Student: A lone histidine sits on a strand of this binding site, in a DUF4936 family protein from unclassified Roseateles.

The target's sequence is MSQTTETVELYVYYKLDPAQAEEARRAFDLGFAAGVRLLQRQDSGADGSGSTLLTWMEIYRGPKEAVFALEAQVAQALAPFITAARHQECFRPLMPGMPSMPLTPVEPQDFTKP

The starting antibody Fv is VH: QVQLVESGPGRVKPSQTLSLTCTVSGDSINNGAILWNWIRQPAGKELEWIGRINVYGRTSYNPSLKSRVTISVDRSKNEFSLTLNSVTAADTAVYFCGRMEQTEGISYWGQGTLVTVSS VL: AIQMTQSPSTLSASVGDRVTITCRASQDLMFDLAWYQQKPGKAPKLLIYDAYKLQSGVPTRFSGSGSGTEFTLTISSLQPDDFASYYCQQDFEGSTFGRGTKVEIK

Folding the sequences together gives this model.
Amino acid sequence: MSQTTETVELYVYYKLDPAQAEEARRAFDLGFAAGVRLLQRQDSGADGSGSTLLTWMEIYRGPKEAVFALEAQVAQALAPFITAARHQECFRPLMPGMPSMPLTPVEPQDFTKP
Amino acid sequence: QVQLVESGPGRVKPSQTLSLTCTVSGDSINNGAILWNWIRQPAGKELEWIGRINVYGRTSYNPSLKSRVTISVDRSKNEFSLTLNSVTAADTAVYFCGRMEQTEGISYWGQGTLVTVSS
Amino acid sequence: AIQMTQSPSTLSASVGDRVTITCRASQDLMFDLAWYQQKPGKAPKLLIYDAYKLQSGVPTRFSGSGSGTEFTLTISSLQPDDFASYYCQQDFEGSTFGRGTKVEIK
């Protein structure tokens, strides 16, 4: 496989009604659980009106084009259950591919190396 | 190009039901990544979100209007509609429909239609 | 329901001024806030979404900032076309618009 593009991390979050969560989770698990992390915000917001909407976060890692293609498939699969905006934040790693120092007989433990 | 046009009666009597339709052209309403909104604005006042619907019929409504509002979609006509029951003079406003991609705000709006609630 | 407090309600300014409009939310919105411009008799126009992302076709003199409960729309150098009303919108839970800020010629 070609290894030709830098990876990104894409974070996608949205609100959903708890009543839809079980079916939304099932739809997600059918095709995406191995490739996308799905998280629920702990202490999802409540207000004085008694709202209990959940906040979910999806995390994608990989080449940019592949990540956005996969996100579109997830969005389509979850669309029947959600009427909230899907907010996206895309990040690049901050540790660019600097030339690595040669590792010599010493046992270096520098985890910041590219 | 995408166009949204509101249609319906310009005048509704108090206690009756207001019904509006938004006709979408230049785009298909059958896109699952789009949220279809209704917004209103009384003369000289702030915008008020009424609710939204997706192509699958899932709705979200403004809590202050939820007991009186229904939004529906007609996929075959490329339209979505608003019904507001038991209207009063406070419901007099310009009503807008809006198209929102899930990753953005409401980027396409109809031109608005004035609905007056009076005897 | 999330309450939005927009200030000021009216702002008088001259061409070339830096204009700042603020929205405050009753709870944490993360980045789920949009800004709209509206001229009399017209539909609103989206300027900013997700607090800071500029909508395509909007001049770069418009910028958005903030997160959580406090958000700001800035016009770096006011132009004649910018005299209008401005509204923020939260879309974090349901949706609520601010009461608007009318930017008038001084």

How should I read the pair?

Tutor: All structures and outcomes here are computed, with no measurements behind them. Numbering runs sequentially along each chain. Antibody residues carry HC for heavy chain or LC for light; all others are the target's. That histidine, His87, hydrogen-bonds with LC Asp32 and LC Asp50. Each mutant is made from the running best and compared with it.

Student: What happens with HC Gly32 to Lys?

Tutor: It is predicted to strengthen binding and joins the running best. This CDR-H1 glycine only grazes Ala79, whereas lysine lies against Gln76 on the target's helix. The added reach probably helps.

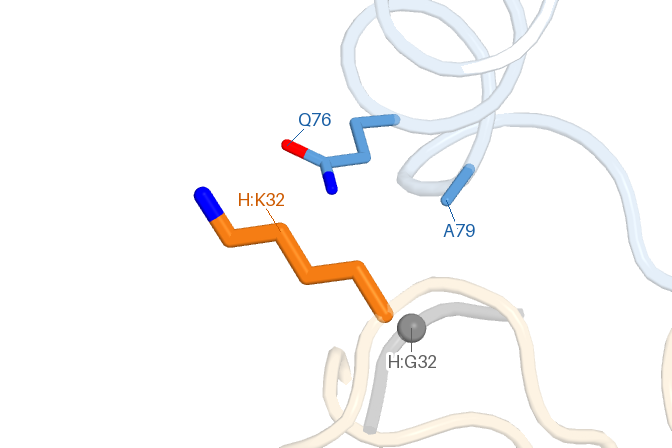
HC Gly32 to Lys near Gln76 and Ala79, with the old side chain gray, the new orange and target residues blue. The close-ups each come from a single predicted structure, whose polar contacts are dashed; the description keeps to bonds found in a majority of the models.

Student: And HC Arg52 to Trp?

Tutor: Predicted binding is far weaker, so arginine stays. From CDR-H2 it hydrogen-bonds to the backbone of Thr83, and the mutant has no reliable binding arrangement. A rigid ring may fit poorly in these surroundings.

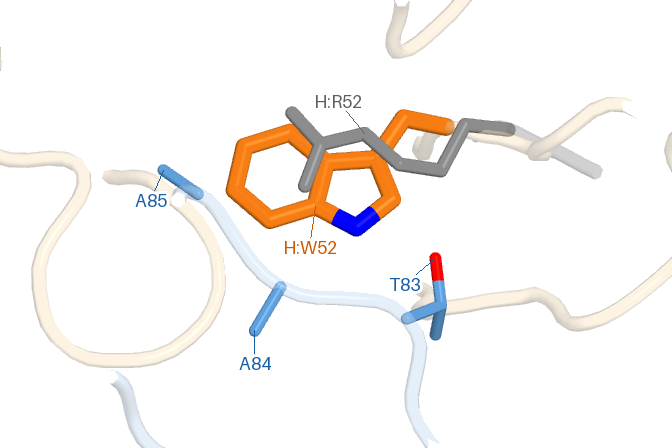
HC Arg52 to Trp beside Thr83, Ala84 and Ala85.

Student: What about HC Ala33 to Leu?

Tutor: This is predicted to be advantageous, and it carries forward. Alanine makes no lasting contact, but leucine reaches Ala75 and Gln76, plausibly covering exposed helix surface. HC Arg58 also meets Phe81, though HC Lys32 loses Gln76.

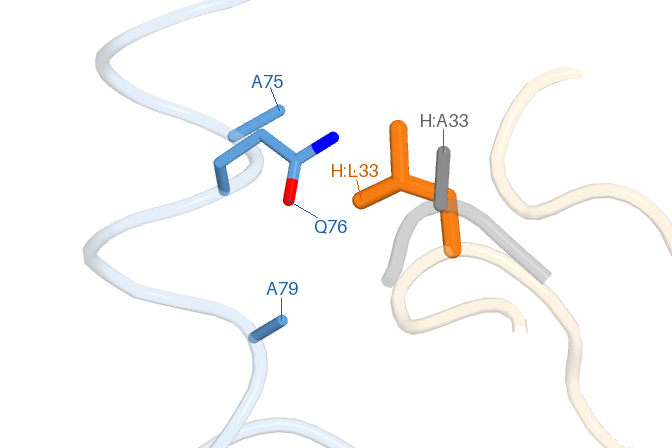
HC Ala33 to Leu facing Ala75, Gln76 and Ala79.

Student: How does HC Leu35 to Ser fare?

Tutor: It is far less likely to bind, by the model, and is dropped. The CDR-H1 leucine rests on Thr83 and Ala84 in the target's loop. With small, polar serine no dependable complex emerges, suggesting that this nonpolar support matters.

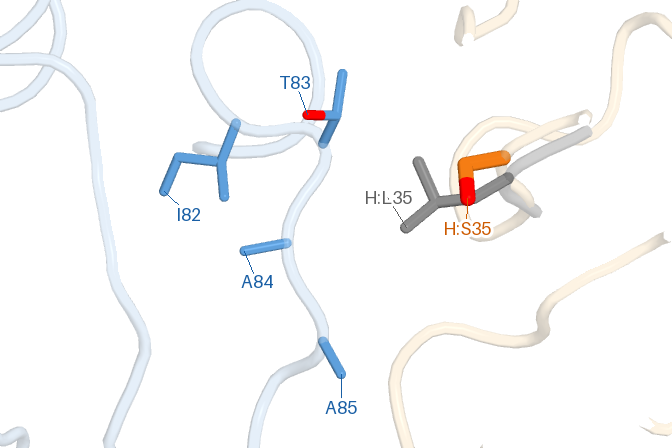
HC Leu35 to Ser by Ile82, Thr83, Ala84 and Ala85.

Student: Suppose HC Arg52 to Lys comes with LC Glu93 to Phe?

Tutor: The pair is predicted to be severely damaging and is discarded. Lysine keeps the charge but may miss arginine's bond to Thr83. Phenylalanine puts a ring where the CDR-L3 glutamate skims Ser51, Thr52 and Leu53. The mutant's placement is uncertain, and either change could be responsible.

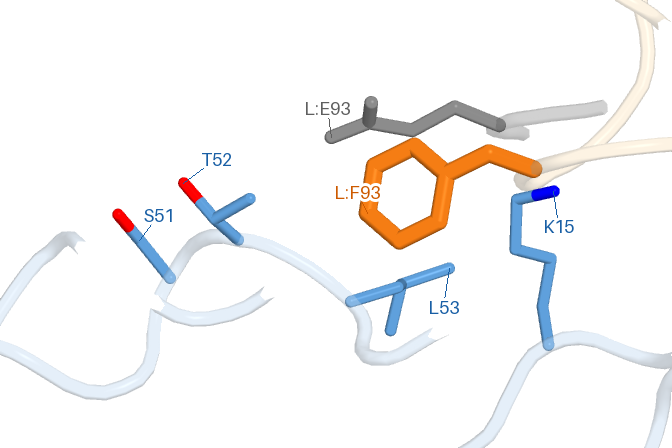
LC Glu93 to Phe, laid onto the earlier design's pose, near Lys15, Ser51, Thr52 and Leu53.

Student: What does HC Thr103 to Leu do?

Tutor: It is predicted to weaken binding, so threonine remains. Both touch Gln88 from CDR-H3, and leucine adds Arg86, while HC Arg58 loses Phe81. A larger greasy group may suit these polar neighbours poorly.

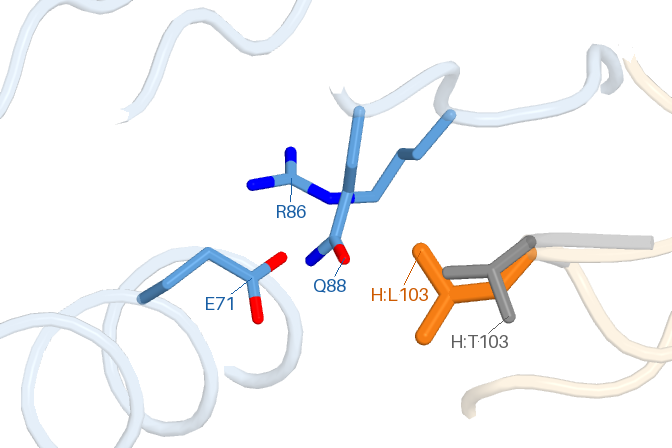
HC Thr103 to Leu among Glu71, Arg86 and Gln88.

Student: How about HC Leu33 to Phe, HC Arg52 to Tyr and LC Phe31 to Tyr together?

Tutor: That mutant is predicted to bind far worse and is set aside. The original residues respectively touch Ala75 and Gln76, bond to Thr83's backbone, and make a backbone hydrogen bond to Tyr13. The model cannot place the mutant convincingly. Crowding is conceivable, but no single change can be blamed.

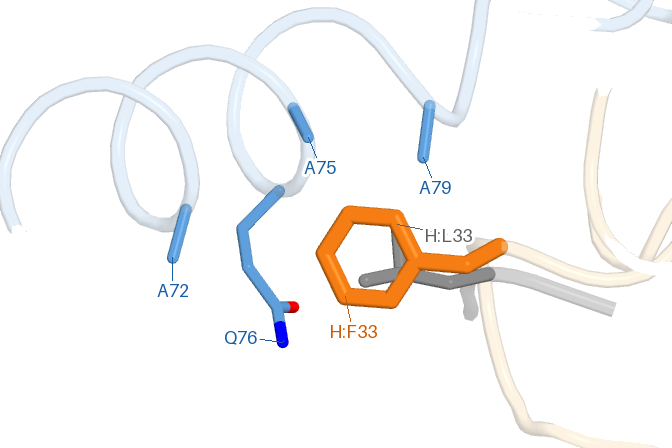
HC Leu33 to Phe, laid onto the earlier design's pose, by Ala72, Ala75, Gln76 and Ala79.

Student: And HC Glu104 to Trp?

Tutor: Predicted binding is weaker, and glutamate stays. Neither side chain at this CDR-H3 position holds a consistent contact with the target, so the contacts leave the loss unexplained.

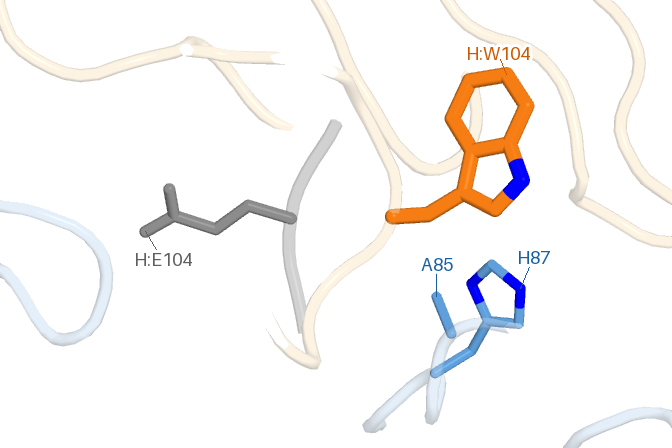
HC Glu104 to Trp, with Ala85 and His87.

Student: What comes of HC Met100 to Phe?

Tutor: It is predicted to bind worse and is not kept. Both residues meet Ala85 from CDR-H3, and HC Lys32 even regains Gln76. The contacts show no clear cause; perhaps flexible methionine settles around the alanine more easily.

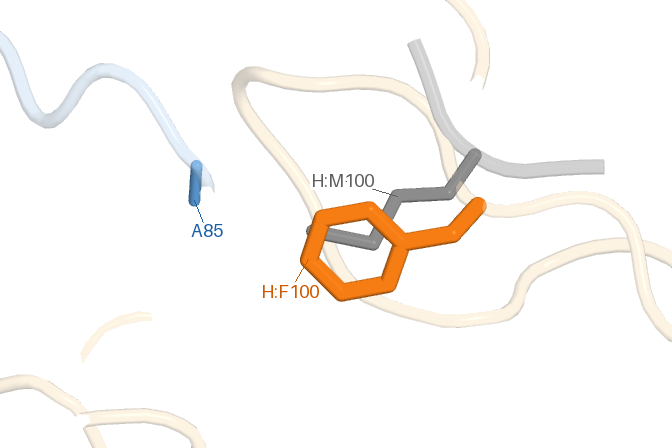
HC Met100 to Phe against Ala85.

Student: What if HC Asn54 to His, HC Tyr56 to Phe and LC Tyr52 to Phe are combined?

Tutor: Together they are predicted to weaken binding greatly, and none is adopted. HC Asn54 bonds to the backbone of Ala79 and Ile82, HC Tyr56 covers Ala79 and Pro80, and LC Tyr52 bonds to Glu89. The mutant yields no trustworthy arrangement. Lost hydrogen bonds are a plausible cause, though the changes cannot be separated.

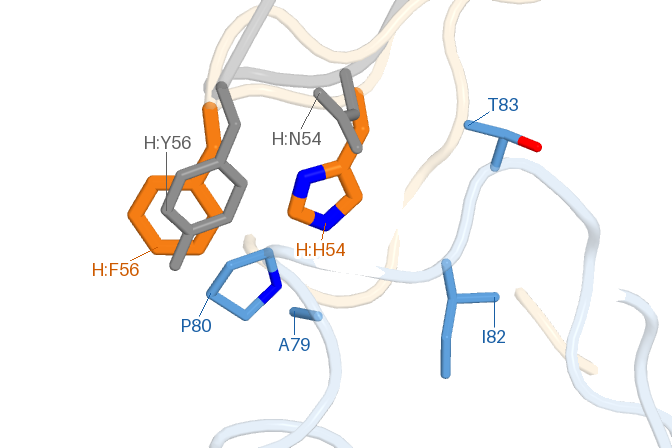
HC Asn54 to His and HC Tyr56 to Phe near Ala79, Pro80, Ile82 and Thr83.

Student: And LC Phe31 to Tyr alone?

Tutor: It is predicted to be tolerated, with no real gain, so phenylalanine stays. The CDR-L1 backbone bond to Tyr13 persists, and tyrosine also touches Phe111. This points toward the HC changes in the earlier mutant containing this tyrosine.

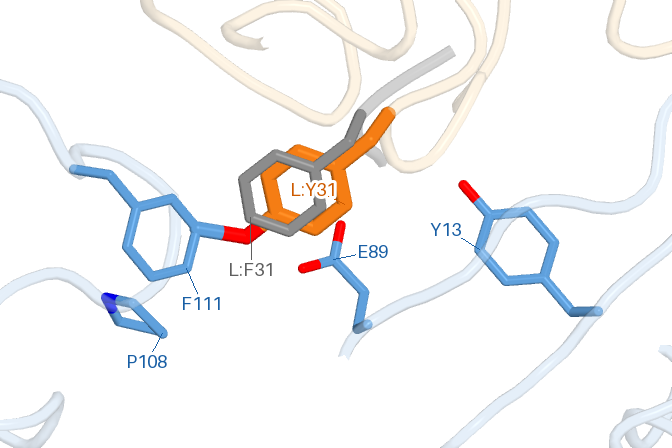
LC Phe31 to Tyr with Tyr13, Glu89, Pro108 and Phe111.

Student: What about HC Arg52 to Pro?

Tutor: This mutant is less likely to bind, by the model, and is dropped. Proline cannot donate arginine's hydrogen bond and merely brushes Thr83. HC Asn54 also loses its bond to Ile82. LC Asp32 gains one to Tyr13, apparently without compensating.

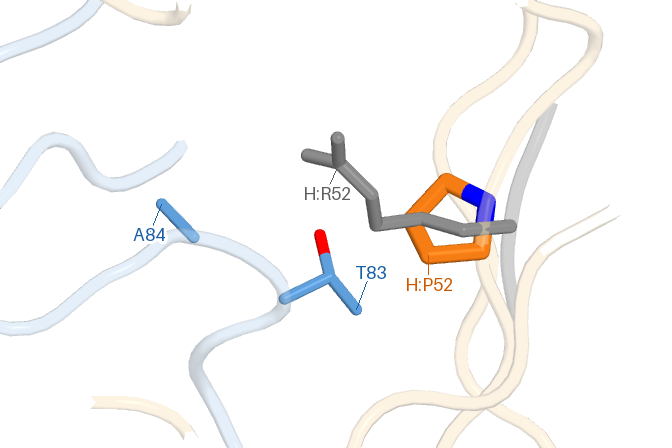
HC Arg52 to Pro beside Thr83 and Ala84.

Student: How do HC Gln102 to Val and LC Phe92 to Trp fare together?

Tutor: Predicted binding is stronger, and both enter the running best. In CDR-H3, valine gives up glutamine's bond to Ala84's backbone and its contact with Ala85, but reaches Ile82 and keeps the backbone pairing with Arg86. In CDR-L3, tryptophan extends from Lys15 onto Tyr13 and Thr55. LC Glu93 forms a salt bridge with Lys15 and HC Asn54 bonds to Pro80's backbone, although LC Asp50 nears the similarly charged Glu89. Better packing may explain the gain, but neither change is isolated.

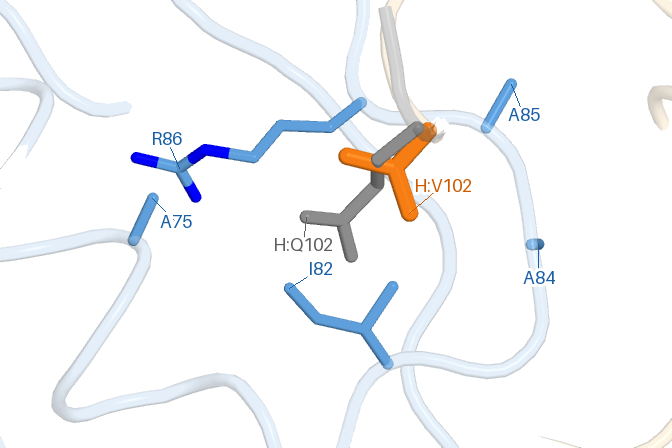
HC Gln102 to Val among Ala75, Ile82, Ala84, Ala85 and Arg86.

Student: And HC Arg58 to Ile?

Tutor: It is predicted to be highly damaging, so arginine remains. This CDR-H2 residue bonds to Gln20 and Pro80's backbone, forms a salt bridge with Glu23 and leans on Phe81. Isoleucine only rests against Pro80 and Thr83, probably lacking the necessary reach and polarity. HC Asn54 also loses Pro80, and HC Val102 loses Ile82.

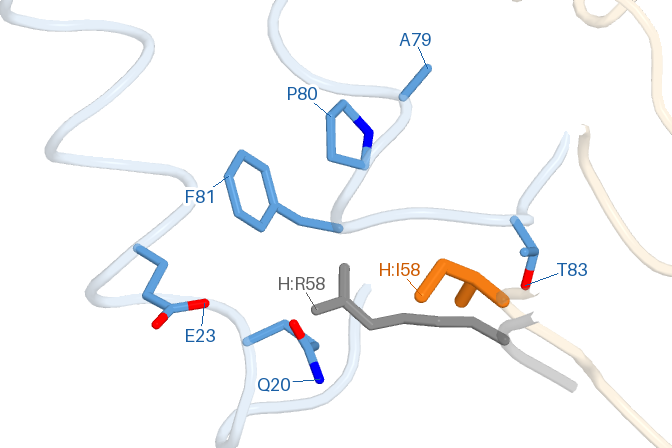
HC Arg58 to Ile with Gln20, Glu23, Pro80, Phe81 and Thr83.

Student: What happens with HC Arg52 to Trp, HC Ser60 to Ala and LC Asp32 to Ala?

Tutor: The combination is predicted to bind better and becomes the running best. Tryptophan hydrogen-bonds to Thr83, which HC Ala60 only skims, as serine does. In CDR-L1, LC Ala32 stays against His87 without aspartate's hydrogen bond. LC Asp91 gains Ala85, HC Lys32 regains Gln76 and HC Arg58 adds a backbone bond to Thr83. Meanwhile HC Leu35 loses Thr83, and HC Asn54 loses Pro80 and Ile82.

The same tryptophan fares badly alone in an earlier design, so context evidently matters. Smaller neighbours may make room, or removing an acid may ease repulsion near Glu89, but no single change earns the credit.

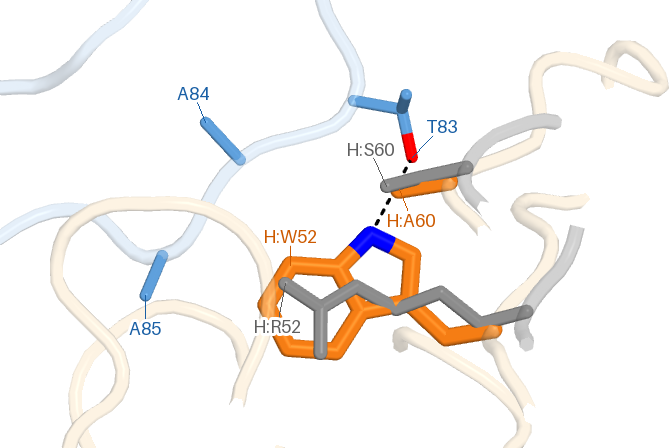
HC Arg52 to Trp and HC Ser60 to Ala by Thr83, Ala84 and Ala85.

Student: What about reversing an earlier change, with LC Trp92 to Phe?

Tutor: Predicted binding is about the same, and tryptophan stays. Phenylalanine retains Tyr13, Lys15 and Thr55 but loses Tyr14 and His87, while HC Trp52 gains Ala84 and LC Phe31 bonds to Tyr13. Either ring seems sufficient. That hints that HC Val102 drives their joint gain, though the background now differs.

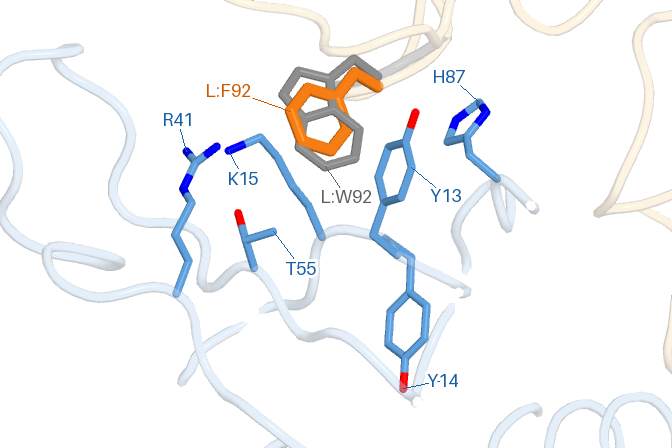
LC Trp92 to Phe near Tyr13, Tyr14, Lys15, Thr55 and His87.

Student: And HC Lys32 to Asp, HC Tyr56 to Leu and LC Glu93 to Ser?

Tutor: They are predicted to weaken binding and are not kept. Aspartate adds a hydrogen bond to Gln76, and leucine still covers Ala79 and Pro80. Serine trades glutamate's Ser51 bond and Leu53 contact for Lys15, and HC Arg58 loses its backbone bond to Thr83. Those losses may outweigh the new bond, but the individual effects are unresolved.

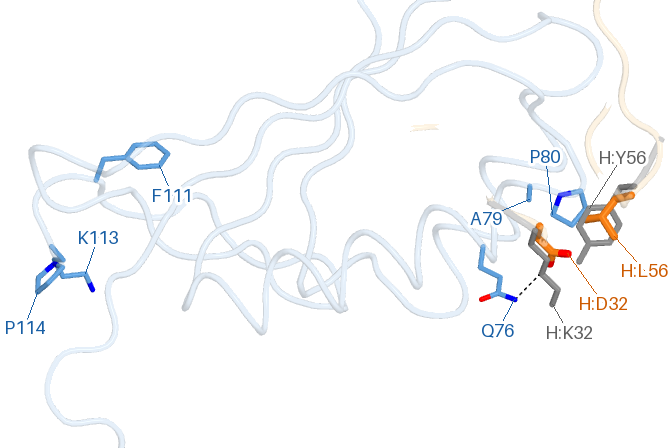
HC Lys32 to Asp and HC Tyr56 to Leu, with Gln76, Ala79 and Pro80.

Student: Which design is best overall?

Tutor: The one with HC Lys32, HC Leu33, HC Trp52, HC Ala60, HC Val102, LC Ala32 and LC Trp92. It is predicted to bind far better than the start, with a confidently modelled interface.

Its sequence is VH: QVQLVESGPGRVKPSQTLSLTCTVSGDSINNKLILWNWIRQPAGKELEWIGWINVYGRTAYNPSLKSRVTISVDRSKNEFSLTLNSVTAADTAVYFCGRMEVTEGISYWGQGTLVTVSS VL: AIQMTQSPSTLSASVGDRVTITCRASQDLMFALAWYQQKPGKAPKLLIYDAYKLQSGVPTRFSGSGSGTEFTLTISSLQPDDFASYYCQQDWEGSTFGRGTKVEIK

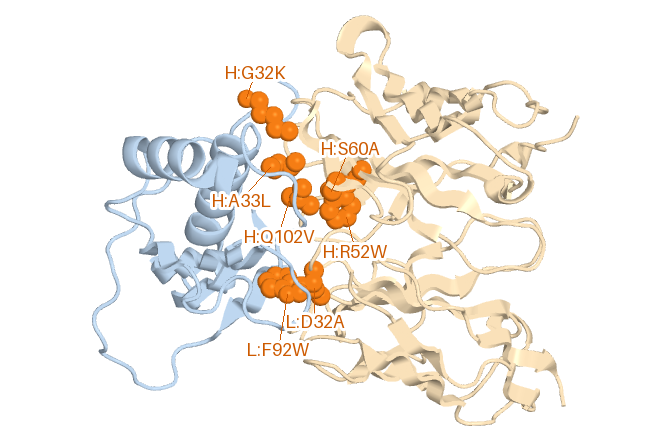
The final complex, target pale blue and binder pale orange, with side chains that differ from the start as orange spheres.

Student: So what does this target want from a binder?

Tutor: The predictions favor long side chains reaching the helix at Ala75 and Gln76, as HC Lys32 and HC Leu33 do. Along the loop, they favor nonpolar HC Leu35 on Ala84, flexible HC Met100 on Ala85, and a hydrogen-bond donor at HC position 52 for Thr83, with tryptophan working only in some contexts. HC Arg58 supplies long polar reach to Gln20 and Pro80.

On the strands, they favor compact HC Val102 pairing with Arg86's backbone, HC Thr103 at Gln88, and an aromatic ring at LC position 92 over Tyr13 and Lys15. The best design also keeps hydrogen bonds from HC Asn54 to Ala79, LC Asp50 to His87 and LC Tyr52 to Glu89, though none is tested alone.

They disfavor serine at HC position 35, proline at HC position 52, isoleucine at HC position 58, and bulkier hydrophobic replacements at HC positions 100, 103 and 104.